User: The target is a MoaD/ThiS family protein from Eubacteriales, and the binder is an 88-residue minibinder. All structures and binding effects here come from computation; none has been measured.
Target: MALIRFLAPFNKITKVDSLQLDVKSIREMAGELVNIFGKEMDVILNKEGELSPGIVILVNRRNAHTLKGADTVLQEDSEVIIVPYIYGG
Starting binder: SLSLREKAEILKERLKDKPNAKVSYDSKKGRIRVDVRKKDGILRLTAVRRKDGFAFNGPYVEAESEDDVDILLDVFVDHVIRKVEKAQ

In silico complex, binder last:
Amino acid sequence: MALIRFLAPFNKITKVDSLQLDVKSIREMAGELVNIFGKEMDVILNKEGELSPGIVILVNRRNAHTLKGADTVLQEDSEVIIVPYIYGG
Amino acid sequence: SLSLREKAEILKERLKDKPNAKVSYDSKKGRIRVDVRKKDGILRLTAVRRKDGFAFNGPYVEAESEDDVDILLDVFVDHVIRKVEKAQ
Repeated sequence: MALIRFLAPFNKITKVDSLQLDVKSIREMAGELVNIFGKEMDVILNKEGELSPGIVILVNRRNAHTLKGADTVLQEDSEVIIVPYIYGG
Repeated sequence: SLSLREKAEILKERLKDKPNAKVSYDSKKGRIRVDVRKKDGILRLTAVRRKDGFAFNGPYVEAESEDDVDILLDVFVDHVIRKVEKAQ
């Protein structure tokens, strides 16, 4: 299973710091997080189904934008960290 | 976990061959500053240590553990490097 870790403020939405999920991609993970935590977690993908520019996703400490974005494959022991956007203008 | 100073040194090393970027570290303020010279001006990127997190150019972000600090600083380092490369 992939380990999904939530930095603040996302851990305030989920009420947990981490969760194990059996998901094979960031896209699948995004859907499952909405299933579990509701529409407040509907922040990972934009309307086009691509990674939202308002969030940072690290897969094994690498930014998913440098990988395959929402289609980045998750392995059995993948670590996914959901990080707030830290950049200004 | 690496200290703020150590992340600043990583940036200096990674950017040593990029003349359009200047990295500064202010130990008293707990601040990393990177000035990126662009065609139309200077882009300033900052990370400032606060009591419970960091103030970046945009949001204040909480860091609830030492590992959170390390993650946020690595995201900042990676972002700076990408901005410098994009400005070349």
The first mutant is Leu45Phe/Asp74Asn, on strand 3 and helix 2 of the binder. What does it do?

Advisor: Predicted binding is essentially unchanged, so the starting design stays the current lead. Neither binder position has a steady target contact before or after, which fits a neutral result. Val75 does lose its packing against the target's Tyr87, without a visible penalty.

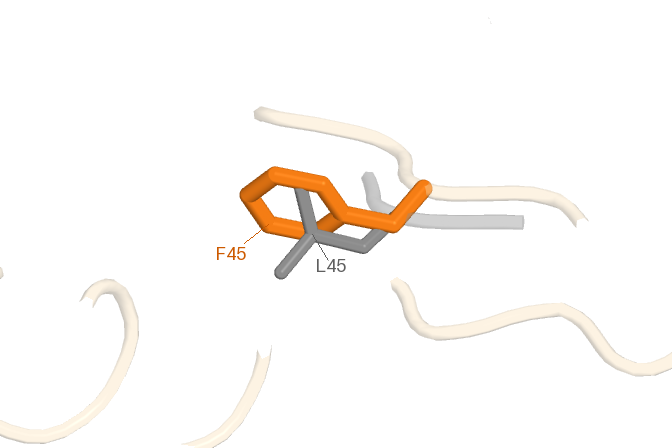
Leu45Phe in close-up, with the old side chain gray and the new one orange; target residues are blue where shown, but none is close enough to be drawn here. In every panel, a dashed line is a polar contact in that particular model; some don't hold up in repeat predictions, and the text doesn't count them.

User: Next, Phe56Tyr/Glu64Tyr/His79Gln, on strand 4, a loop and helix 2. Is it better or worse?

Advisor: It is less likely to bind, by the model, and is not carried forward. Glu64 starts with a hydrogen bond to target Asn11 and a salt bridge to target Lys12, though it also sits near the like-charged Asp17. Tyr64 gives these up for packing on Ala8 and a hydrogen bond to that residue's backbone. Tyr56 keeps Phe56's packing on Ile86 and adds a hydrogen bond to the backbone of Pro84, while Gln79 trades Tyr87 for Tyr85 and the backbone of Ile86. The whole pose shifts, and binder residues Pro59, Val61 and Val75 lose packing. A likely factor is the lost charge pairing with Lys12, but three mutations came together and none can be blamed alone.

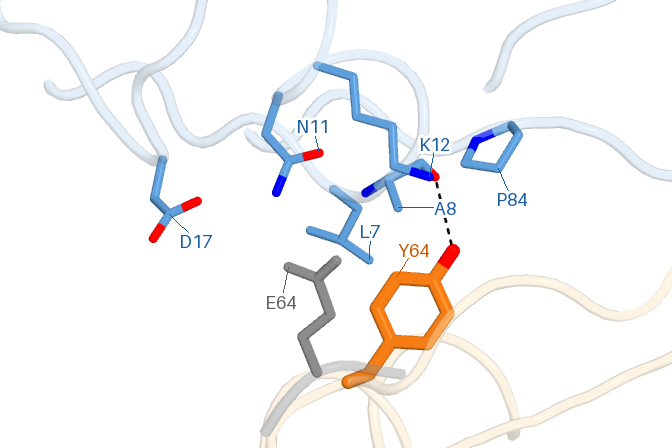
Glu64Tyr in close-up, with target residues Leu7, Ala8, Asn11, Lys12, Asp17 and Pro84.

User: What about Pro59Leu/Asp67Trp, on strand 5 and at helix 2?

Advisor: The predicted effect is positive, and this mutant becomes the current lead. Pro59 touches only target Ile86; Leu59 reaches both Ile86 and Tyr87. Asp67 makes salt bridges to Arg5 and Arg61, and Trp67 replaces them with packing on Arg5, Leu7 and Ile81. Not everything improves: Asp68 loses its salt bridge to Arg5, and Val75 its backbone hydrogen bond to Tyr87. The gain probably reflects a broader nonpolar contact surface, though the two mutations aren't separated.

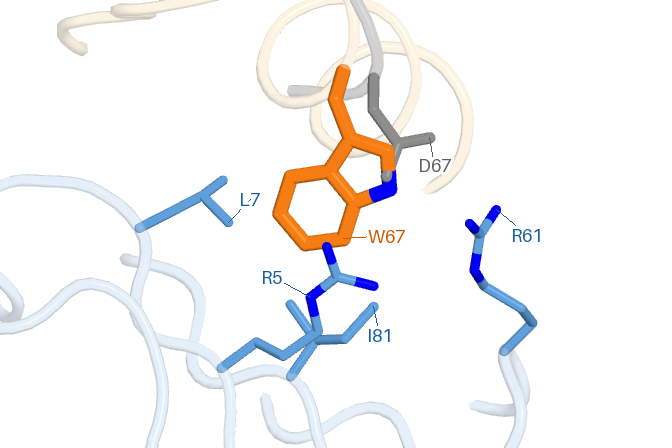
Asp67Trp in close-up, with target residues Arg5, Leu7, Arg61 and Ile81.

User: On that lead, Phe56Asn/Val75Ser/Phe76His puts three more polar side chains on strand 4 and helix 2. What happens?

Advisor: Predicted binding is strongly reduced, and the lead stays as it was. In the lead, Phe56 and Phe76 both pack against target Ile86 and Tyr87, while Val75 packs against Val56, Leu58 and Ile86. The model can't place the mutant with confidence, so its new contacts are unknown. The probable problem is polar groups where the target offers mostly nonpolar surface.

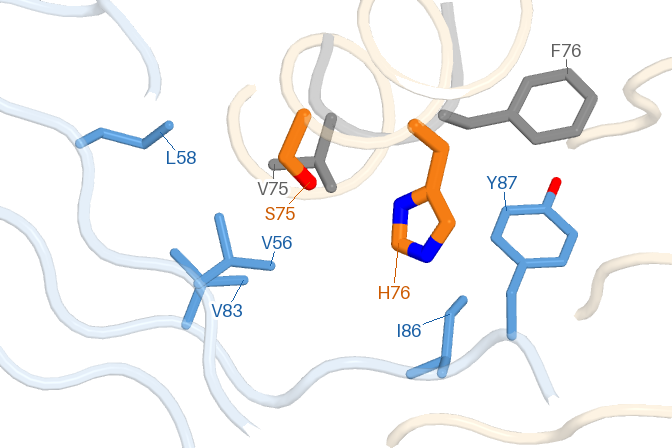
Val75Ser and Phe76His in close-up, with target residues Val56, Leu58, Val83, Ile86 and Tyr87.

User: And Leu59Arg/Ile71Val/Phe76Glu, on strand 5 and helix 2?

Advisor: This one is predicted to be strongly deleterious, so the lead is kept. Arg59 still packs on target Tyr87 and hydrogen-bonds to the backbone of Ile86, but loses its packing on Ile86. Val71 keeps Leu7 and Ile81 while losing Arg61 and Val83, and Glu76 keeps Tyr87 but not Ile86. Asp74 gains a salt bridge to Arg61, which evidently doesn't compensate in the model. Smaller or charged side chains probably fill this nonpolar surface less well; which mutation costs most is unresolved.

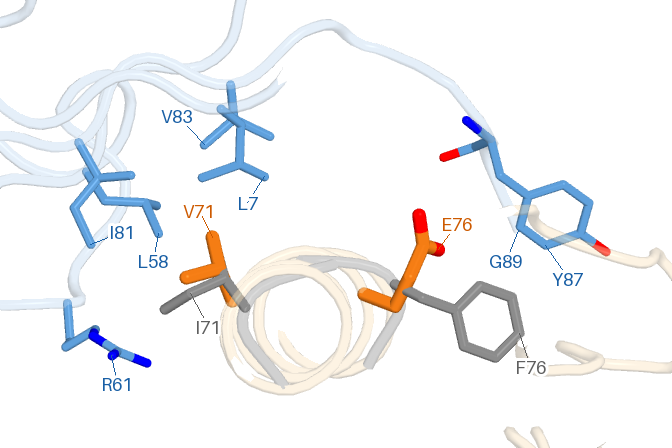
Ile71Val and Phe76Glu in close-up, with target residues Leu7, Leu58, Arg61, Ile81, Val83, Tyr87 and Gly89.

User: Try Phe56Asp/Ile71Tyr/Phe76Leu, which revisits three positions with different side chains.

Advisor: By the model, it is far less likely to bind, and the lead doesn't change. Phe56 and Phe76 supply packing on target Ile86 and Tyr87, and Ile71 packs against Leu7, Arg61, Ile81 and Val83. No reliable placement emerges for the mutant. A charged Asp56 facing nonpolar Ile86 is a plausible weakness, but the effects of Tyr71 and Leu76 can't be separated from it.

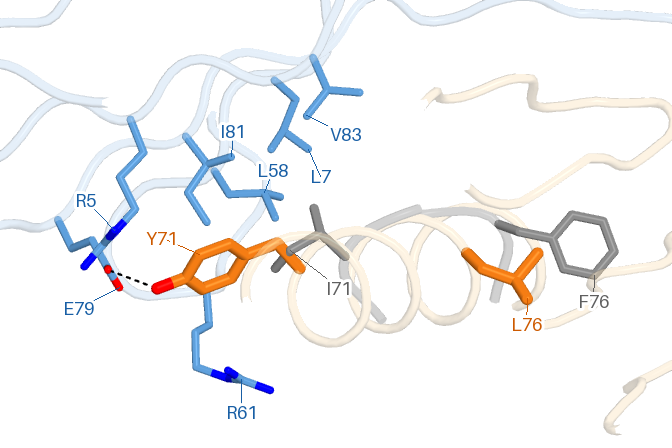
Ile71Tyr and Phe76Leu in close-up, with target residues Arg5, Leu7, Leu58, Arg61, Glu79, Ile81 and Val83.

User: Phe56Ile/Asp68Leu/Val75Met keeps or adds nonpolar character at all three positions. Does that work?

Advisor: The predicted effect is negative, and large; the lead stands. Phe56 and Val75 already have nonpolar partners, and Asp68 packs on target Leu7 despite its charge. The modelled pose is too uncertain to show what replaces these contacts, so they don't explain the result. Nonpolar character alone is evidently not enough.

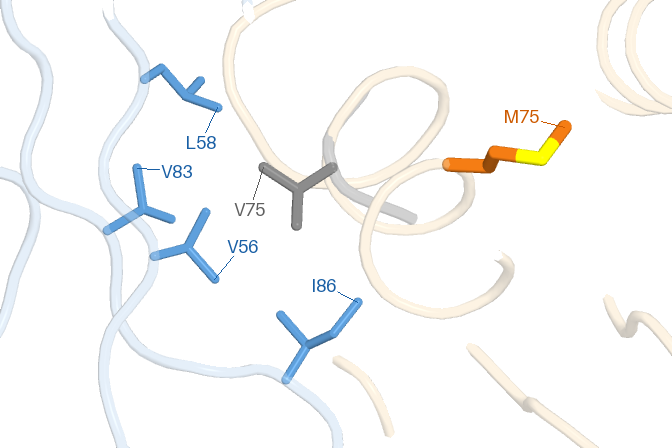
Val75Met laid onto the earlier design's pose, with target residues Val56, Leu58, Val83 and Ile86.

User: Now Asn57Asp/Leu59Val/Glu64Tyr, at two loop positions and strand 5?

Advisor: Predicted binding falls sharply, so nothing is carried forward. Asn57 packs on target Tyr87, and Leu59 on Ile86 and Tyr87. Glu64 pairs with Lys12, hydrogen-bonds to Asn11 and packs on Ala8. The mutant has no dependable modelled pose. Uncharged Tyr64 cannot form the salt bridge to Lys12, a likely but not isolated part of the loss.

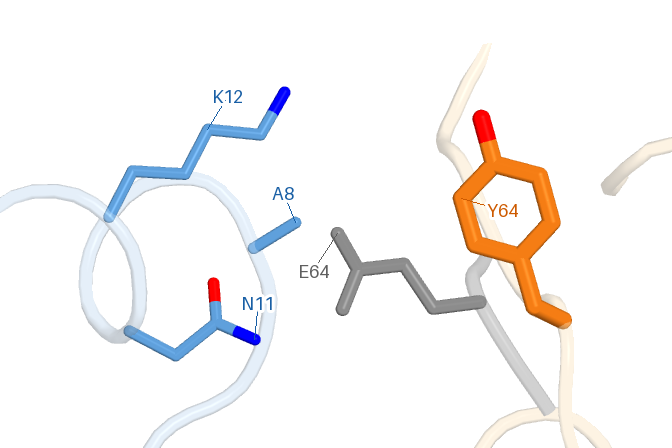
Glu64Tyr in close-up, with target residues Ala8, Asn11 and Lys12.

User: Glu62Asp/Val75Ala simply shortens two side chains, on strand 5 and helix 2. How does it fare?

Advisor: It is predicted to be strongly deleterious, and the lead remains. Glu62 packs on target Ala8, and Val75 on Val56, Leu58 and Ile86. The model leaves the mutant's placement unclear. Both replacements are smaller, so lost packing is the likeliest reason, with the share of each unknown.

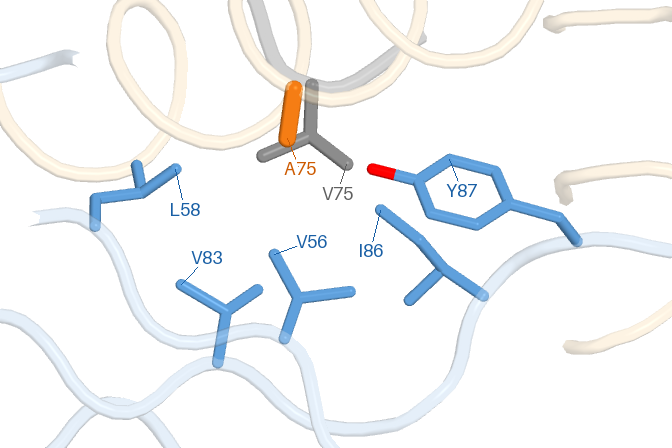
Val75Ala in close-up, with target residues Val56, Leu58, Val83, Ile86 and Tyr87.

User: Leu72Tyr/Asp74Tyr does the opposite, adding two large aromatics to helix 2. Better?

Advisor: No, predicted binding is reduced, and the lead is unchanged. Yet the new side chains make contacts: Tyr72 keeps target Leu7 and adds Val83, with a hydrogen bond from its backbone to Tyr87. Tyr74 packs on Leu58 and Arg61, where Asp74 had only grazed Arg61. Meanwhile Leu45, Thr46 and Asn57 all lose their contacts with Tyr87. Perhaps fitting the bulk on the helix disturbs the binder's strand side; more contacts don't guarantee a better prediction.

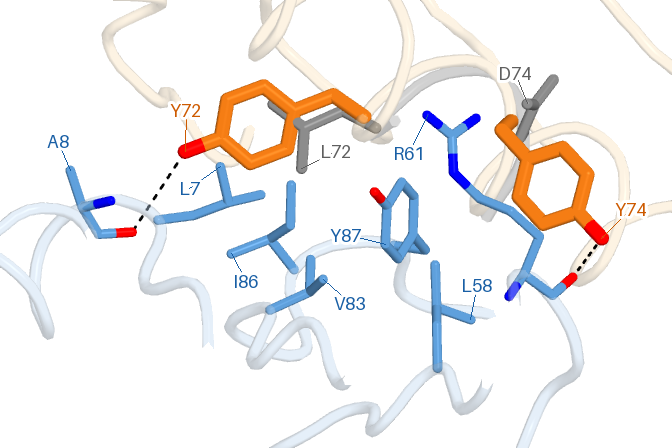
Leu72Tyr and Asp74Tyr in close-up, with target residues Leu7, Ala8, Leu58, Arg61, Val83, Ile86 and Tyr87.

User: What if helix 2 carries Ile71Phe/Leu72Ile, both still nonpolar?

Advisor: The model predicts a large loss, so both original residues stay. Ile71 packs against target Leu7, Arg61, Ile81 and Val83, and Leu72 against Leu7. With no trustworthy pose for the mutant, the contacts can't say why it fails. Since polarity barely changes, shape is the more likely issue.

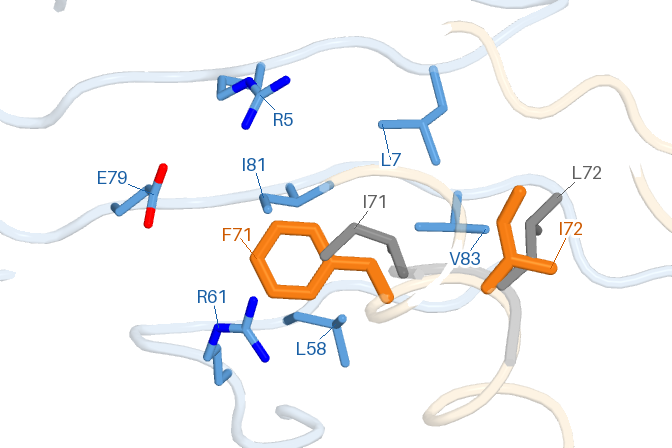
Ile71Phe and Leu72Ile in close-up, with target residues Arg5, Leu7, Leu58, Arg61, Glu79, Ile81 and Val83.

User: Asn57Tyr/Leu59Tyr/Trp67Tyr places three tyrosines across the loop, strand 5 and helix 2. What is the result?

Advisor: It is far less likely to bind, by the model, and is dropped. Tyr57 keeps target Tyr87 and adds Gly88, but Tyr59 loses Ile86. Tyr67 retains Arg5 and Ile81 and gains a hydrogen bond to Glu79, yet gives up Leu7. Leu45, Thr46 and Phe56 also lose contacts with Tyr87. The new polar contact probably doesn't repay the lost nonpolar packing, though the three mutations remain entangled.

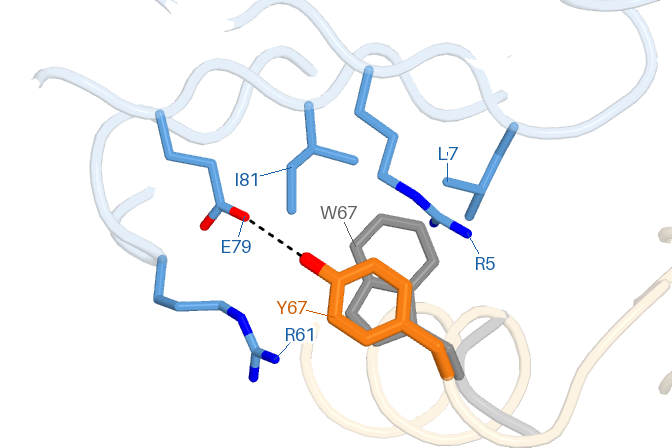
Trp67Tyr in close-up, with target residues Arg5, Leu7, Arg61, Glu79 and Ile81.

User: And Glu64Leu/Asp78Ser, which removes two negative charges?

Advisor: Predicted binding is strongly reduced; the lead keeps both acids. Glu64 has its hydrogen bond to target Asn11 and salt bridge to Lys12, whereas Asp78 only grazes Asn63. The mutant's pose is unresolved. Leu64 can't make either polar interaction, which probably matters, but Asp78Ser isn't tested separately.

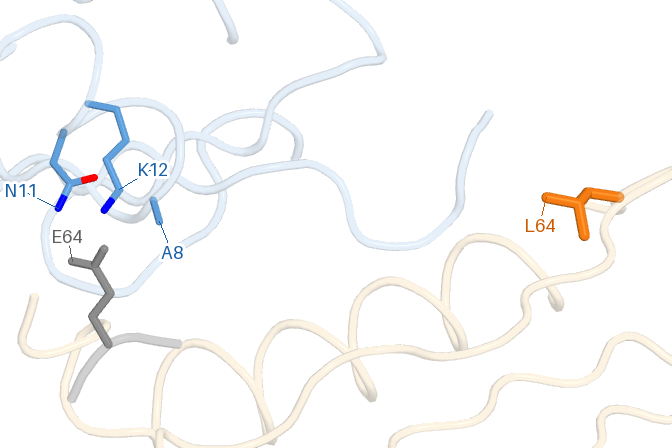
Glu64Leu laid onto the earlier design's pose, with target residues Ala8, Asn11 and Lys12.

User: Leu45Phe returns in Leu45Phe/Ile71Glu/Phe76Trp. What now?

Advisor: The mutant is predicted to be strongly deleterious, so the lead holds. Leu45 now packs on target Tyr87, Phe76 on Ile86 and Tyr87, and Ile71 on Leu7, Arg61, Ile81 and Val83. The computed placement is not reliable. Glu71 would put a charge among mostly nonpolar neighbors, a probable cost, although Arg61 is also close by.

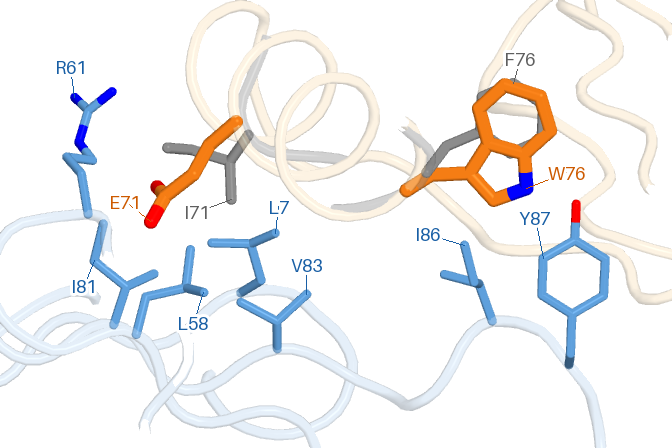
Ile71Glu and Phe76Trp laid onto the earlier design's pose, with target residues Leu7, Leu58, Arg61, Ile81, Val83, Ile86 and Tyr87.

User: Consider Phe54Leu/Leu59Thr/Arg82Lys, on strands 4 and 5 and helix 2.

Advisor: Predicted binding is improved, and all three mutations join the current lead. The contacts don't explain why. Position 54 has no steady target contact either way, Leu59 gives up target Ile86 and Tyr87 when it becomes Thr, and Lys82 loses only Arg82's slight touch on His65. So the packing at position 59 is apparently dispensable in this setting.

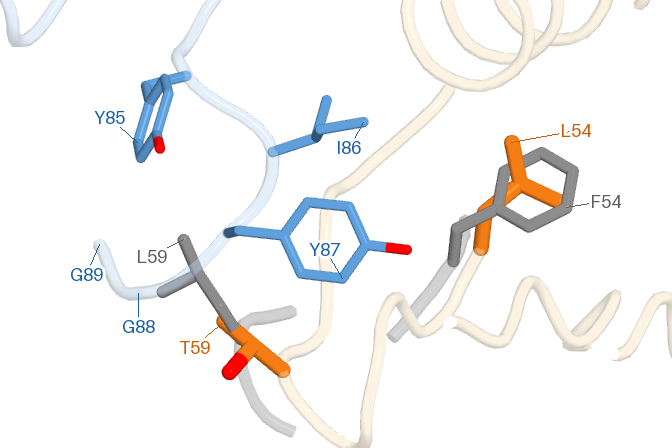
Leu59Thr and Phe54Leu in close-up, with target residues Tyr85, Ile86, Tyr87, Gly88 and Gly89.

User: With those in place, does Leu45Phe/His79Gln help?

Advisor: The predicted effect is negative, so neither mutation is kept. Phe45 swaps packing on target Tyr87 for a faint touch on Gly88. Gln79 loses Tyr87 but packs on Tyr85 and Ile86 and hydrogen-bonds to the backbone of Ile86. Trp67 also loses Leu7. The weaker contact at position 45 may outweigh what Gln79 gains, but the pair isn't separated.

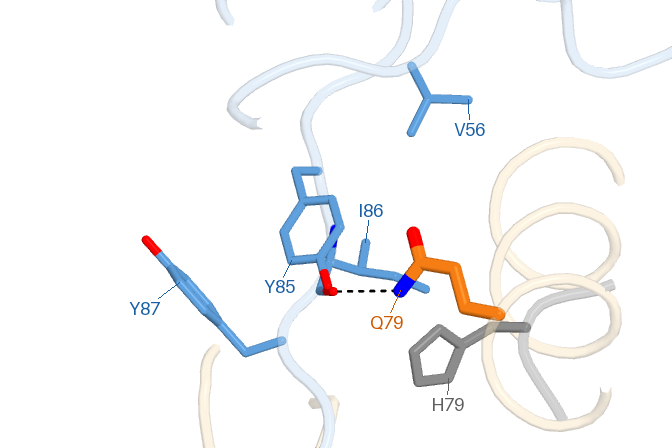
His79Gln in close-up, with target residues Val56, Tyr85, Ile86 and Tyr87.

User: Glu64Gln/Ile71Lys/Asp74Tyr changes charge at three places. Which way does it go?

Advisor: Predicted binding drops by a large margin, and the lead is retained. Glu64 hydrogen-bonds to target Asn11, Ile71 packs on Leu7, Arg61, Ile81 and Val83, and Asp74 lightly touches Arg61. No secure pose is available for the mutant. Lys71 would bring a positive charge near Arg61 and into nonpolar surroundings, a likely source of trouble, though not the only candidate.

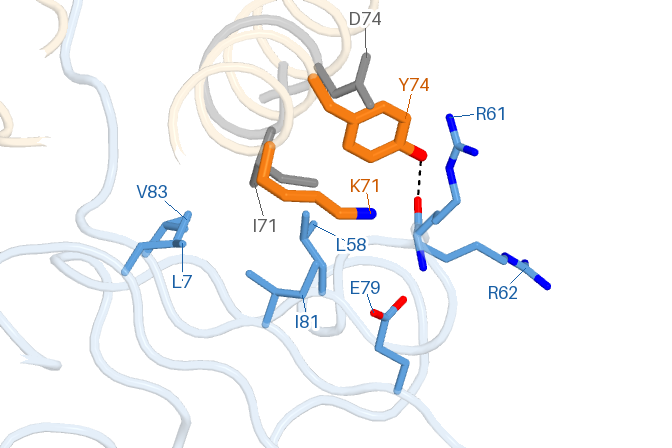
Ile71Lys and Asp74Tyr in close-up, with target residues Leu7, Leu58, Arg61, Arg62, Glu79, Ile81 and Val83.

User: Now Phe56Leu/His79Gln/Glu85Asp, on strand 4 and helix 2?

Advisor: This mutant is more likely to bind, by the model, and becomes the current lead. Leu56 keeps Phe56's packing on target Ile86 but gives up Tyr87. Gln79 also leaves Tyr87, packing on Ile86 and hydrogen-bonding to its backbone. Position 85 has no steady contact before or after. Elsewhere, Leu43 and Leu45 pack on Gly89, and Asn57 hydrogen-bonds to the backbone of Tyr87, while Thr46 loses its own backbone hydrogen bond there. The smaller Leu56 may allow this rearrangement, but the mutations aren't isolated.

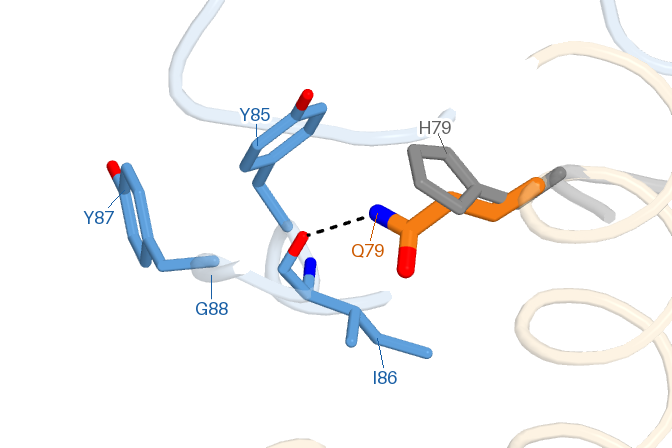
His79Gln in close-up, with target residues Tyr85, Ile86, Tyr87 and Gly88.

User: And Glu64Lys/Ile71Val/Lys82Arg on top of that?

Advisor: Predicted binding is reduced, and the lead is unaltered. Lys64 loses the hydrogen bond to target Asn11 and the salt bridge to Lys12, and has no steady contact of its own. Val71 keeps Leu7 and Ile81 but drops Arg61. Arg82 only brushes Asn63, His65 and Thr66. Asp74 gains a salt bridge to Arg61, while Leu72 loses Pro84. Reversing the charge opposite Lys12 is the likeliest problem, with Ile71Val a possible contributor.

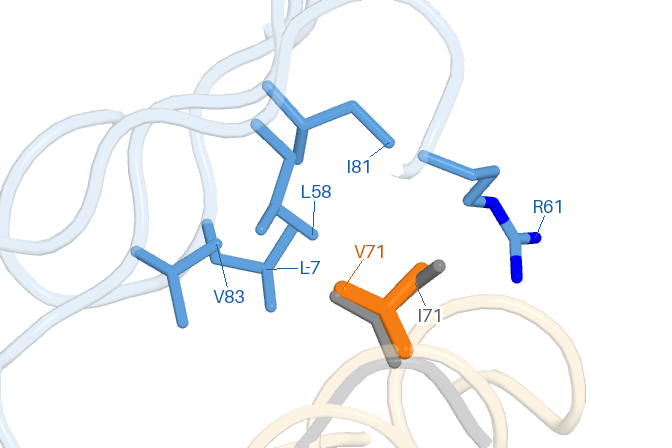
Ile71Val in close-up, with target residues Leu7, Leu58, Arg61, Ile81 and Val83.

User: So which design stands at the end, and what does this target want from a binder?

Advisor: The overall best is the lead carrying Phe54Leu, Phe56Leu, Pro59Thr, Asp67Trp, His79Gln, Arg82Lys and Glu85Asp. Its predicted binding is far better than the starting design's, and its modelled interface is confident.
Final binder: SLSLREKAEILKERLKDKPNAKVSYDSKKGRIRVDVRKKDGILRLTAVRRKDGLALNGTYVEAESEWDVDILLDVFVDQVIKKVDKAQ

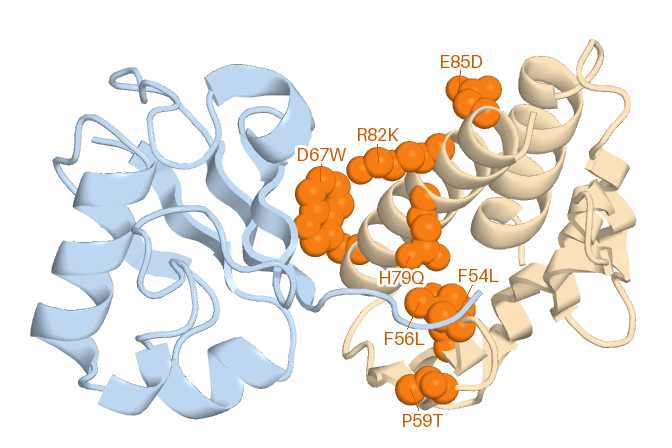
The whole final complex, with the target pale blue, the binder pale orange, and the side chains that differ from the start shown as orange spheres.

The predictions favor a nonpolar face on helix 2. Ile71 sits against target Leu7, Arg61 and Ile81, and Val75 against Val56, Leu58 and Ile86. Every mutant that changes either one does worse, whether the replacement is smaller, larger or polar, though always alongside other mutations. Leu72 and Phe76 also look best left alone, with the same caveat. Trp67 arrives in a beneficial mutant and packs on Arg5.

At the edge, the predictions favor an acid at position 64, facing Lys12 and Asn11. Tyr, Leu, Gln and Lys all appear there only in mutants that lose. Glu62 contacts Ala8 and Lys12, and its one shortening, to Asp, also comes in a losing mutant.

Around Ile86, Tyr87 and the glycines after them, fit and context matter. Leu56 is favored with Gln79, while Tyr, Asn, Asp and Ile at 56 come only in losing mutants. Gln79 itself loses in two other combinations. Position 59 is more forgiving, since Leu and then Thr are both accepted, but Arg, Val and Tyr are not in the combinations tried.

What the predictions disfavor, then, is charge or polarity in the helix's nonpolar face, loss of the acid facing Lys12, and extra bulk added simply to gain contacts.